Side-chain edits in a minibinder for UPF0235 protein Dred_0717

The target, UPF0235 protein Dred_0717: MFDIKEDQNGVVVKVRVQPRASKNSLAGEMEGALKVRLTAPPVDGAANEACCKFFGELFGVAKSKVEIIAGHTGRNKLVHIQGVTEKQARFILK

The starting binder, 92 residues long: GDPRRARGLLRLHARTHRRLKALRRQVAAAVAGGDQRRAERLYRKAVRVFFRFSLAAERHRAKGIISERLDARLFNRLHDVMISAFQILMSQ

Predicted starting complex, target first:
């Protein structure tokens, strides 16, 4: 089961990105992190942009409500999604 | 992976984990003291410390020295510290 940490402003999710996938998708869990496959190439900002867009679409929030708060370089990222609760996130990310 | 080849990364991980916890304490102290700009600078420093470990871990994973699962496990521990530091920063 992947970790979700709720605060007053939203949730933080541990994310492990697999770039250059055939489609954007949720891919299960590994060591507390949500696995996410992204079509974006593994160049600097492209994976981060794709990640924020993917979560924004998934949660029905503006991309600006999704922020990479750590792990801007590398596949292991912390993603903050504003305006959602842990219960909402677990229902949607299931 | 070869356990001998991973030894240096595991030492760096332990040192990184301790350093991030110390920075988290400093973020907390800055927030408690009303110094939000200092708290932000300390959190950004924690992000840089995390980044340096991330580069080392990626090299080791790419060379097959550590497995994908071990890589994810090491980051899980560092992420816990970073999340709490971030949430302390945002508590004001």
């Amino acid at each position: 089961m992947f970790d979700i940490k709720e605060d007053q402003n939203g949730v933080v999710v541990k994310v492990r990105v697999q770039p250059r996938a055939s489609k954007n998708s949720l891919a299960g869990e590994m060591e507390g992190a949500l696995k996410v496959r992204l079509t974006a190439p593994p160049v600097d900002g492209a994976a981060n942009e794709a990640c924020c867009k993917f979560f924004g679409e998934l949660f029905g929030v503006a991309k600006s409500k999704v922020e990479i708060i750590a792990g801007h370089t590398g596949r292991n990222k912390l993603v903050h999604i504003q305006g959602v609760t842990e219960k909402q996130a677990r229902f949607i990310l299931k | 992976g070869d356990p001998r080849r991973a030894r240096g990364l595991l030492r760096l991980h332990a040192r990184t984990h301790r350093r991030l916890k110390a920075l988290r304490r400093q973020v907390a102290a800055a927030v408690a003291g009303g110094d939000q700009r200092r708290a932000e600078r300390l959190y950004r420093k924690a992000v840089r410390v995390f980044f340096r470990f991330s580069l080392a871990a990626e090299r080791h994973r790419a060379k097959g020295i550590i497995s994908e699962r071990l890589d994810a496990r090491l980051f899980n521990r560092l992420h816990d510290v970073m999340i709490s530091a971030f949430q302390i920063l945002m508590s004001q």

The binder lays its second and third helices across the target's strands and loops. On the target, Val12, Ile69 and Leu78 offer nonpolar surface near Lys5, Lys14 and His80. Arg16 and Glu31 provide charged partners, and a loop from Gly71 to Arg75 meets the binder's helix 2. All structures and binding outcomes here come from computation, not experiment.

The first variant makes three edits in helix 3: Phe75 to Tyr, His79 to Gly and Ile83 to Asp. The original residues together touch target Lys5, Val12, Lys14 and Asn76 through Leu78. Is the combination beneficial, detrimental or neutral?

Prediction: Strongly detrimental, so the starting design stays. No reliable bound arrangement emerges. Removing one side chain and putting a charge against nonpolar surface are plausible causes, but the edits cannot be judged separately.

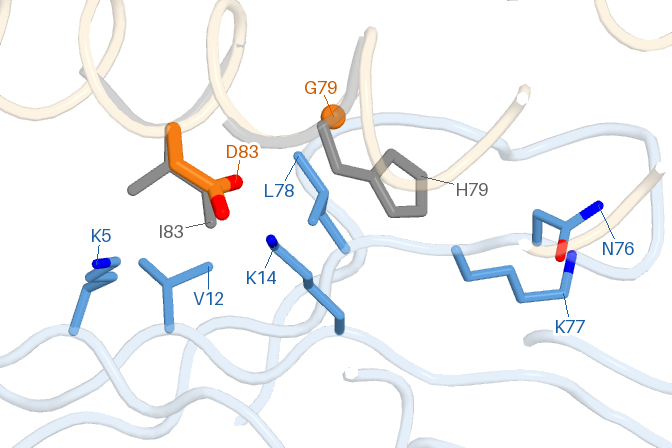
Ile83 to Asp and His79 to Gly, overlaid on the earlier pose, with old side chains gray, new ones orange and target residues, including Val12, Lys14 and Leu78, blue. Here and below, any dashes link polar atoms that lie close in one sampled model; a bond that most other predictions lack is treated as absent in the text.

In helix 2, binder Phe51 rests against target Thr73. What does Phe51 to Tyr do to the interaction?

Prediction: It tightens it greatly, and the edit is carried forward. Tyrosine still touches Thr73, while binder His79 loses contact with target Lys77. The contacts don't explain the gain, though a more polar side chain may suit this loop.

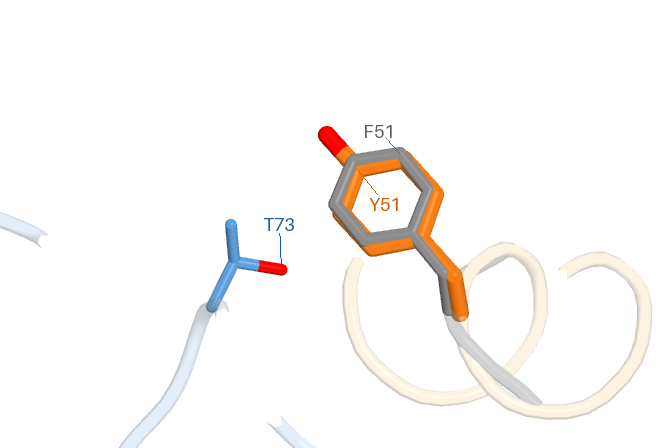
Phe51 to Tyr beside target Thr73.

Binder Glu58, also in helix 2, only grazes target Arg75. Is the Glu58 to His variant better, worse or the same as the best design so far?

Prediction: Far worse, so Glu58 stays. The binder has no dependable placement. Glutamate's negative charge may matter near Arg75 even with little direct contact.

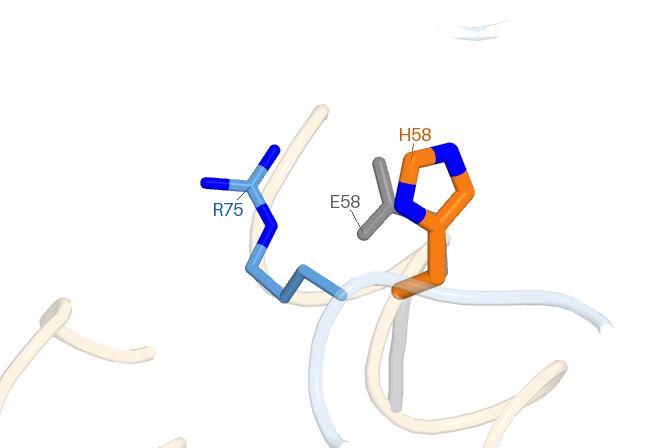
Glu58 to His, overlaid on the earlier pose, near target Arg75.

Next come Arg61 to Glu, Asp71 to Glu and Ile83 to Asp. Binder Arg61 sits near the like charges of target Arg16 and Arg75, Asp71 bonds with target Arg16 and Asn76, and Ile83 covers the nonpolar patch. Does binding survive intact?

Prediction: No, it weakens sharply, and none of the edits is kept. The modelled complex is too uncertain to interpret. Asp83, shared with the first variant, is a suspect but is not isolated.

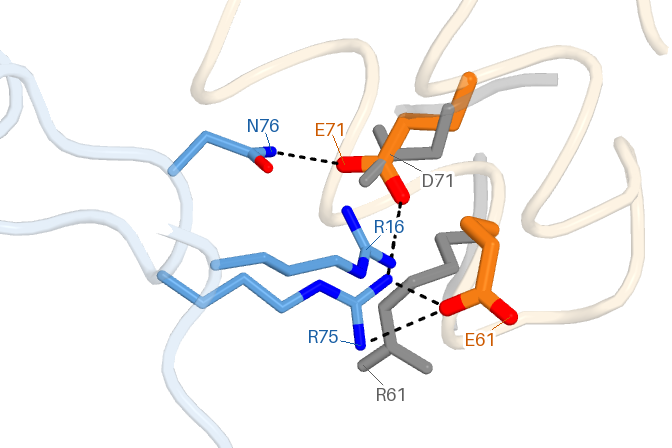
Asp71 to Glu and Arg61 to Glu with target Arg16, Arg75 and Asn76.

Late in helix 3, binder Gln87 hydrogen-bonds to target Asp7 and the backbone of Lys5. What follows for target engagement from Gln87 to Val?

Prediction: Probably stronger engagement, and Val87 is kept. Valine trades those bonds for packing against Lys5, and binder His79 regains target Lys77. Exposed hydrogen bonds compete with water, so these may be worth little.

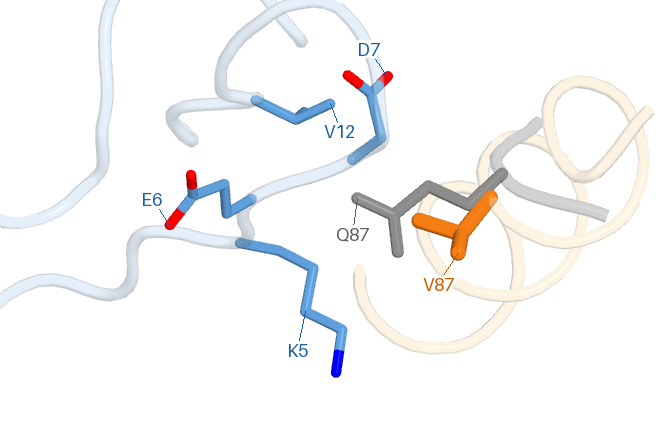
Gln87 to Val near target Lys5, Asp7 and Val12.

Another helix 3 variant combines Asp71 to Glu, Phe75 to Ile and Phe86 to Tyr. Asp71 pairs with target Arg16, Asp71 and Phe75 both meet target Asn76, and Phe86 lies against target Val12, Ile69 and His80. Is this set beneficial, detrimental or neutral?

Prediction: Beneficial, and all three edits go forward. Glu71 keeps the salt bridge, and Ile75 and Tyr86 keep their packing partners. Other contacts shift, with binder Val47 reaching target Ala70 and binder Phe50 leaving target Gly71. This variant alone cannot assign the credit.

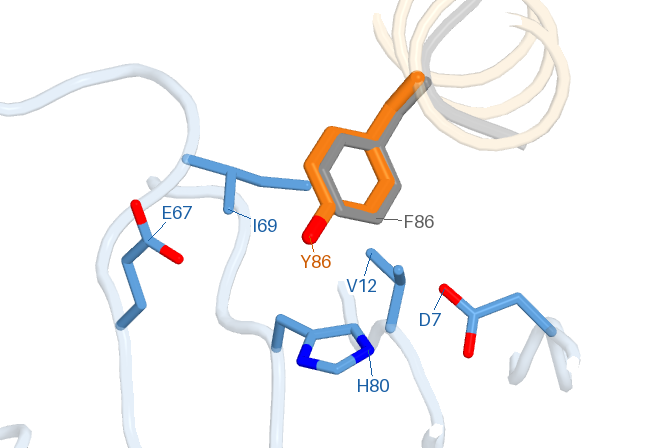
Phe86 to Tyr among target Val12, Ile69 and His80.

Binder Val87 leans on target Lys5. What does the reversal, Val87 to Gln, do to the interaction?

Prediction: Nothing notable; the interaction holds, and Val87 stays. Glutamine bonds to the Lys5 backbone and touches target Asp7, while neighboring contacts with target Val12 and Gln8 disappear. Valine's earlier advantage seems to depend on the surrounding sequence.

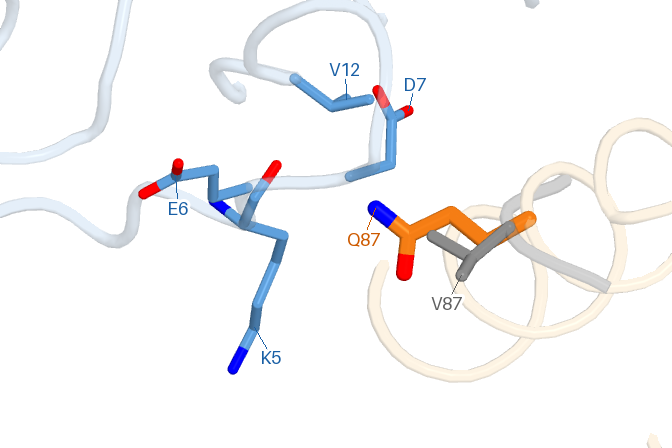
Val87 to Gln near target Lys5 and Asp7.

In helix 3, binder Glu68 forms a salt bridge with target Arg16 and touches Met30. Is Glu68 to Asp better, worse or the same for binding?

Prediction: About the same, so Glu68 remains. Aspartate keeps both contacts and adds a salt bridge to target Arg75, which suggests that an extra ion pair here brings little.

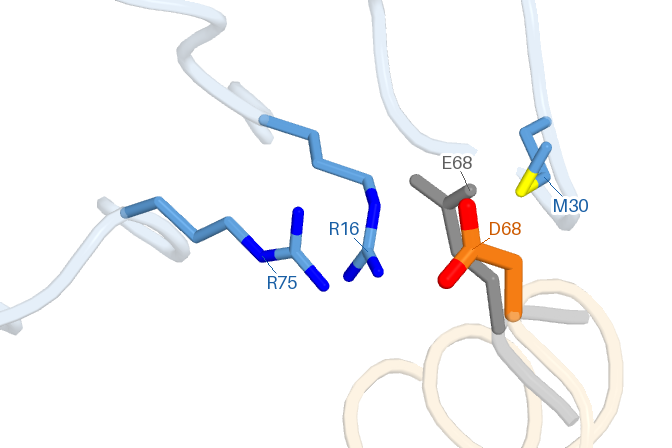
Glu68 to Asp with target Arg16, Met30 and Arg75.

Binder Tyr86 sits against target Val12, Ile69 and His80. Does binding survive Tyr86 to Phe intact?

Prediction: No, it weakens greatly, and Tyr86 stays. Phenylalanine touches the same three residues, so the contacts offer no explanation. The hydroxyl is the only difference, suggesting that it contributed to the earlier triple edit's gain.

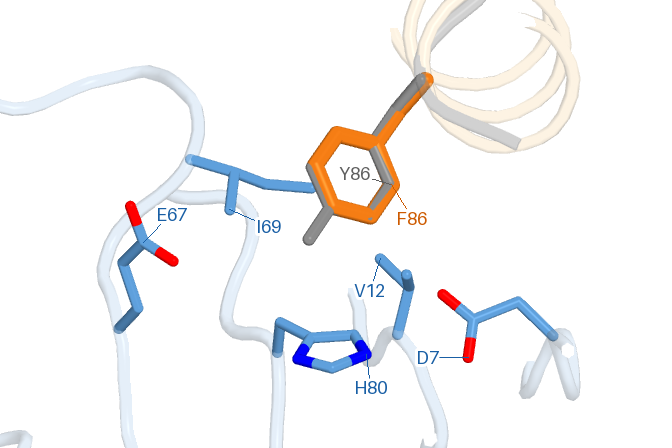
Tyr86 to Phe with target Asp7, Val12, Glu67, Ile69 and His80.

Binder Ser84, in helix 3, makes no lasting contact with the target. How does Ser84 to Ala affect engagement?

Prediction: Probably no change, and Ser84 is retained. Alanine makes no steady contact either, so the position likely lies outside the working interface.

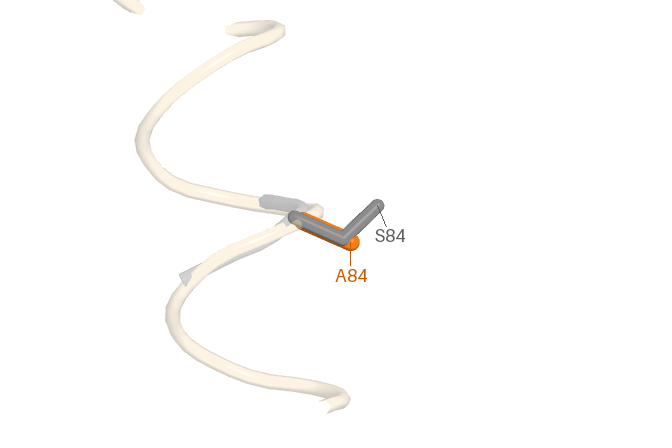
Ser84 to Ala, with no target residue close enough to draw.

On the same helix, binder Met82 just brushes target Ala70 and Leu78. Is Met82 to Tyr beneficial, detrimental or neutral?

Prediction: Strongly detrimental, so Met82 stays. No convincing bound structure emerges. A rigid, bulky ring may not fit where flexible methionine does.

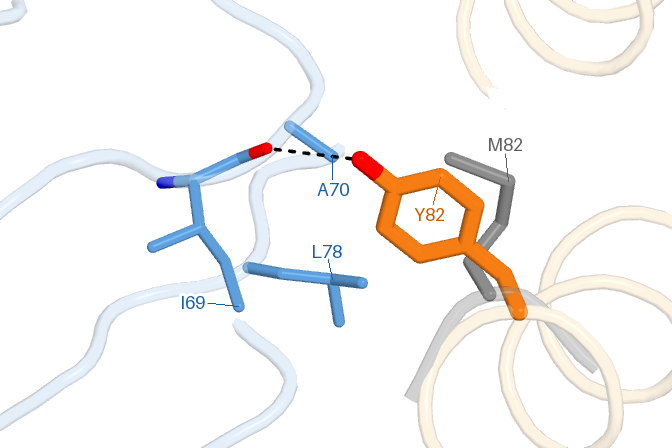
Met82 to Tyr near target Ile69, Ala70 and Leu78.

Back in helix 2, binder Tyr51 contacts target Thr73. What does Tyr51 to Ser do to the interaction?

Prediction: It tightens it, and Ser51 is carried forward. Serine only skims target Gly71 and Thr73, but binder Phe50, Ser54 and Leu55 gain contacts with target Gly71, Asn76 and Thr73, respectively. Both replacements for the original phenylalanine carry a hydroxyl, and the smaller one may also let the helix settle closer.

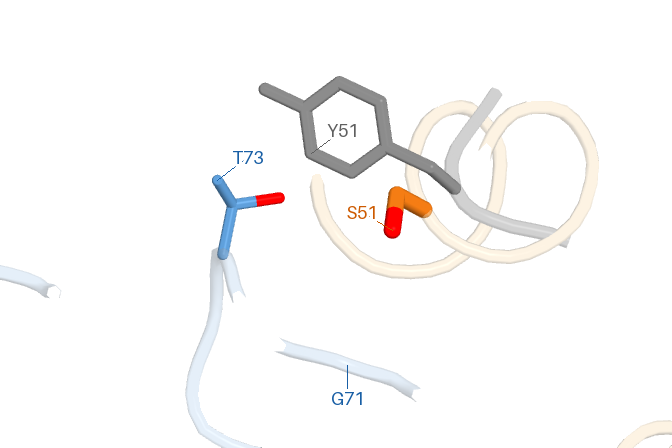
Tyr51 to Ser beside target Gly71 and Thr73.

The next variant has Ile83 to Glu, Tyr86 to Phe and Met90 to Leu. Binder Ile83 touches target Lys5, Val12, Lys14 and Leu78, Tyr86 covers the adjoining surface, and Met90's backbone bonds to target Gln8. Is it better, worse or the same as the best design so far?

Prediction: Far worse, and it is set aside. Glu83 loses Lys14 and Leu78, Leu90 loses the Gln8 bond, and Phe86 keeps the ring's contacts. Phe86 was already costly alone, so the other edits' share is unclear.

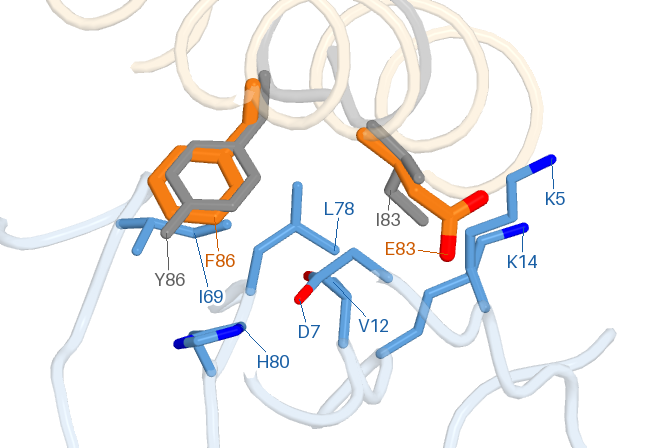
Ile83 to Glu and Tyr86 to Phe with target Val12, Lys14, Ile69 and Leu78.

The binder's own Asn76, in helix 3, hydrogen-bonds to target Lys14. Does binding survive Asn76 to Ser?

Prediction: Yes, essentially unchanged, and Asn76 stays. Serine bonds to Lys14 and the backbone of target Glu31, so either small polar residue seems to serve.

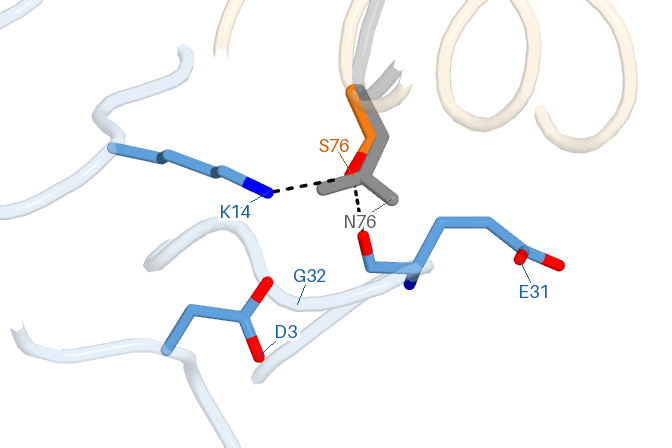
Binder Asn76 to Ser near target Lys14 and Glu31.

Binder Glu68 still pairs with target Arg16 and touches Met30. What is the consequence of Glu68 to Leu for engagement?

Prediction: Probably no change, so Glu68 is retained. Leucine gives up the salt bridge but packs against both residues. With glutamate, aspartate and leucine all comparable, charge appears optional here.

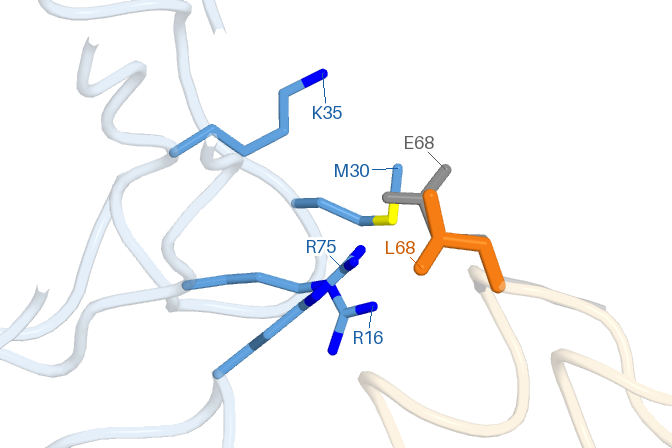
Glu68 to Leu beside target Arg16 and Met30.

In helix 2, binder Ser54 hydrogen-bonds to target Asn76. Is Ser54 to Glu beneficial, detrimental or neutral?

Prediction: Neutral, and Ser54 stays. Glutamate touches target Gly74 and bonds to target Asn76 and the Arg75 backbone. Binder Glu58 meanwhile loses its Gly74 contact and Arg75 bond, so one glutamate may simply take over from another.

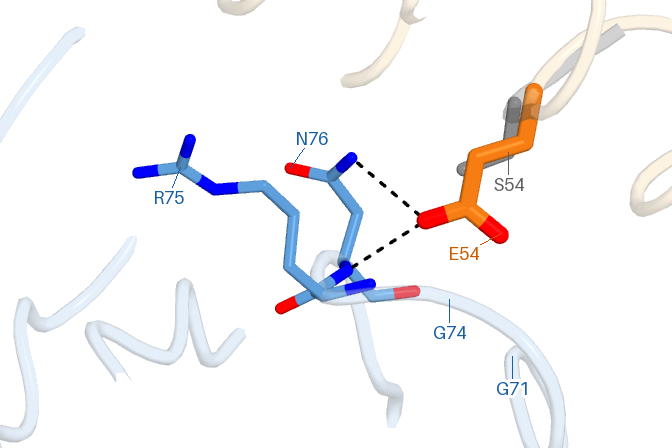
Ser54 to Glu with target Gly74, Arg75 and Asn76.

The best design overall carries Phe51 to Ser, Asp71 to Glu, Phe75 to Ile, Phe86 to Tyr and Gln87 to Val. It is predicted to bind far better than the start, with a confidently modelled interface.

Its sequence: GDPRRARGLLRLHARTHRRLKALRRQVAAAVAGGDQRRAERLYRKAVRVFSRFSLAAERHRAKGIISERLEARLINRLHDVMISAYVILMSQ

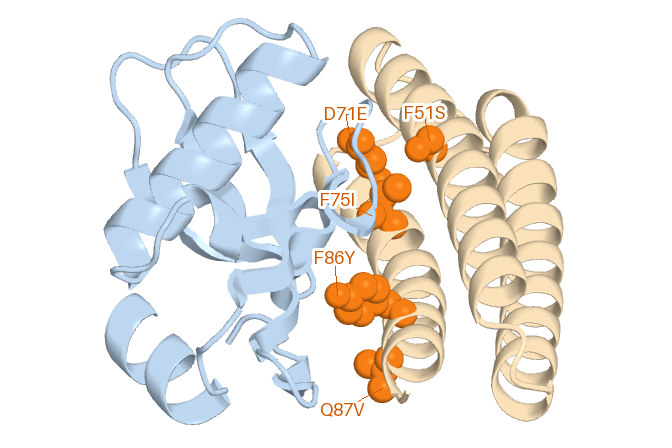
The final complex, with the target pale blue, the binder pale orange and side chains that differ from the start as orange spheres.

Against this target, the predictions favor a helix 3 that covers the strands with binder His79, Ile83 and Tyr86, with the clearest evidence for tyrosine over phenylalanine at 86. Valine at 87 matches or beats glutamine. Salt bridges flank this patch, joining binder Glu71 to target Arg16, binder Asp80 to target Lys14, and binder Arg69 and Arg73 to target Glu31. Along helix 2, the predictions favor a small polar residue at 51 and glutamate at 58, facing the target's loop.

Binder positions 54, 68, 76 and 84 tolerate the replacements tried, without predicted gain. The choices to avoid are histidine at 58, tyrosine at 82, phenylalanine at 86 and probably an acidic residue at 83, although that appears only alongside other edits.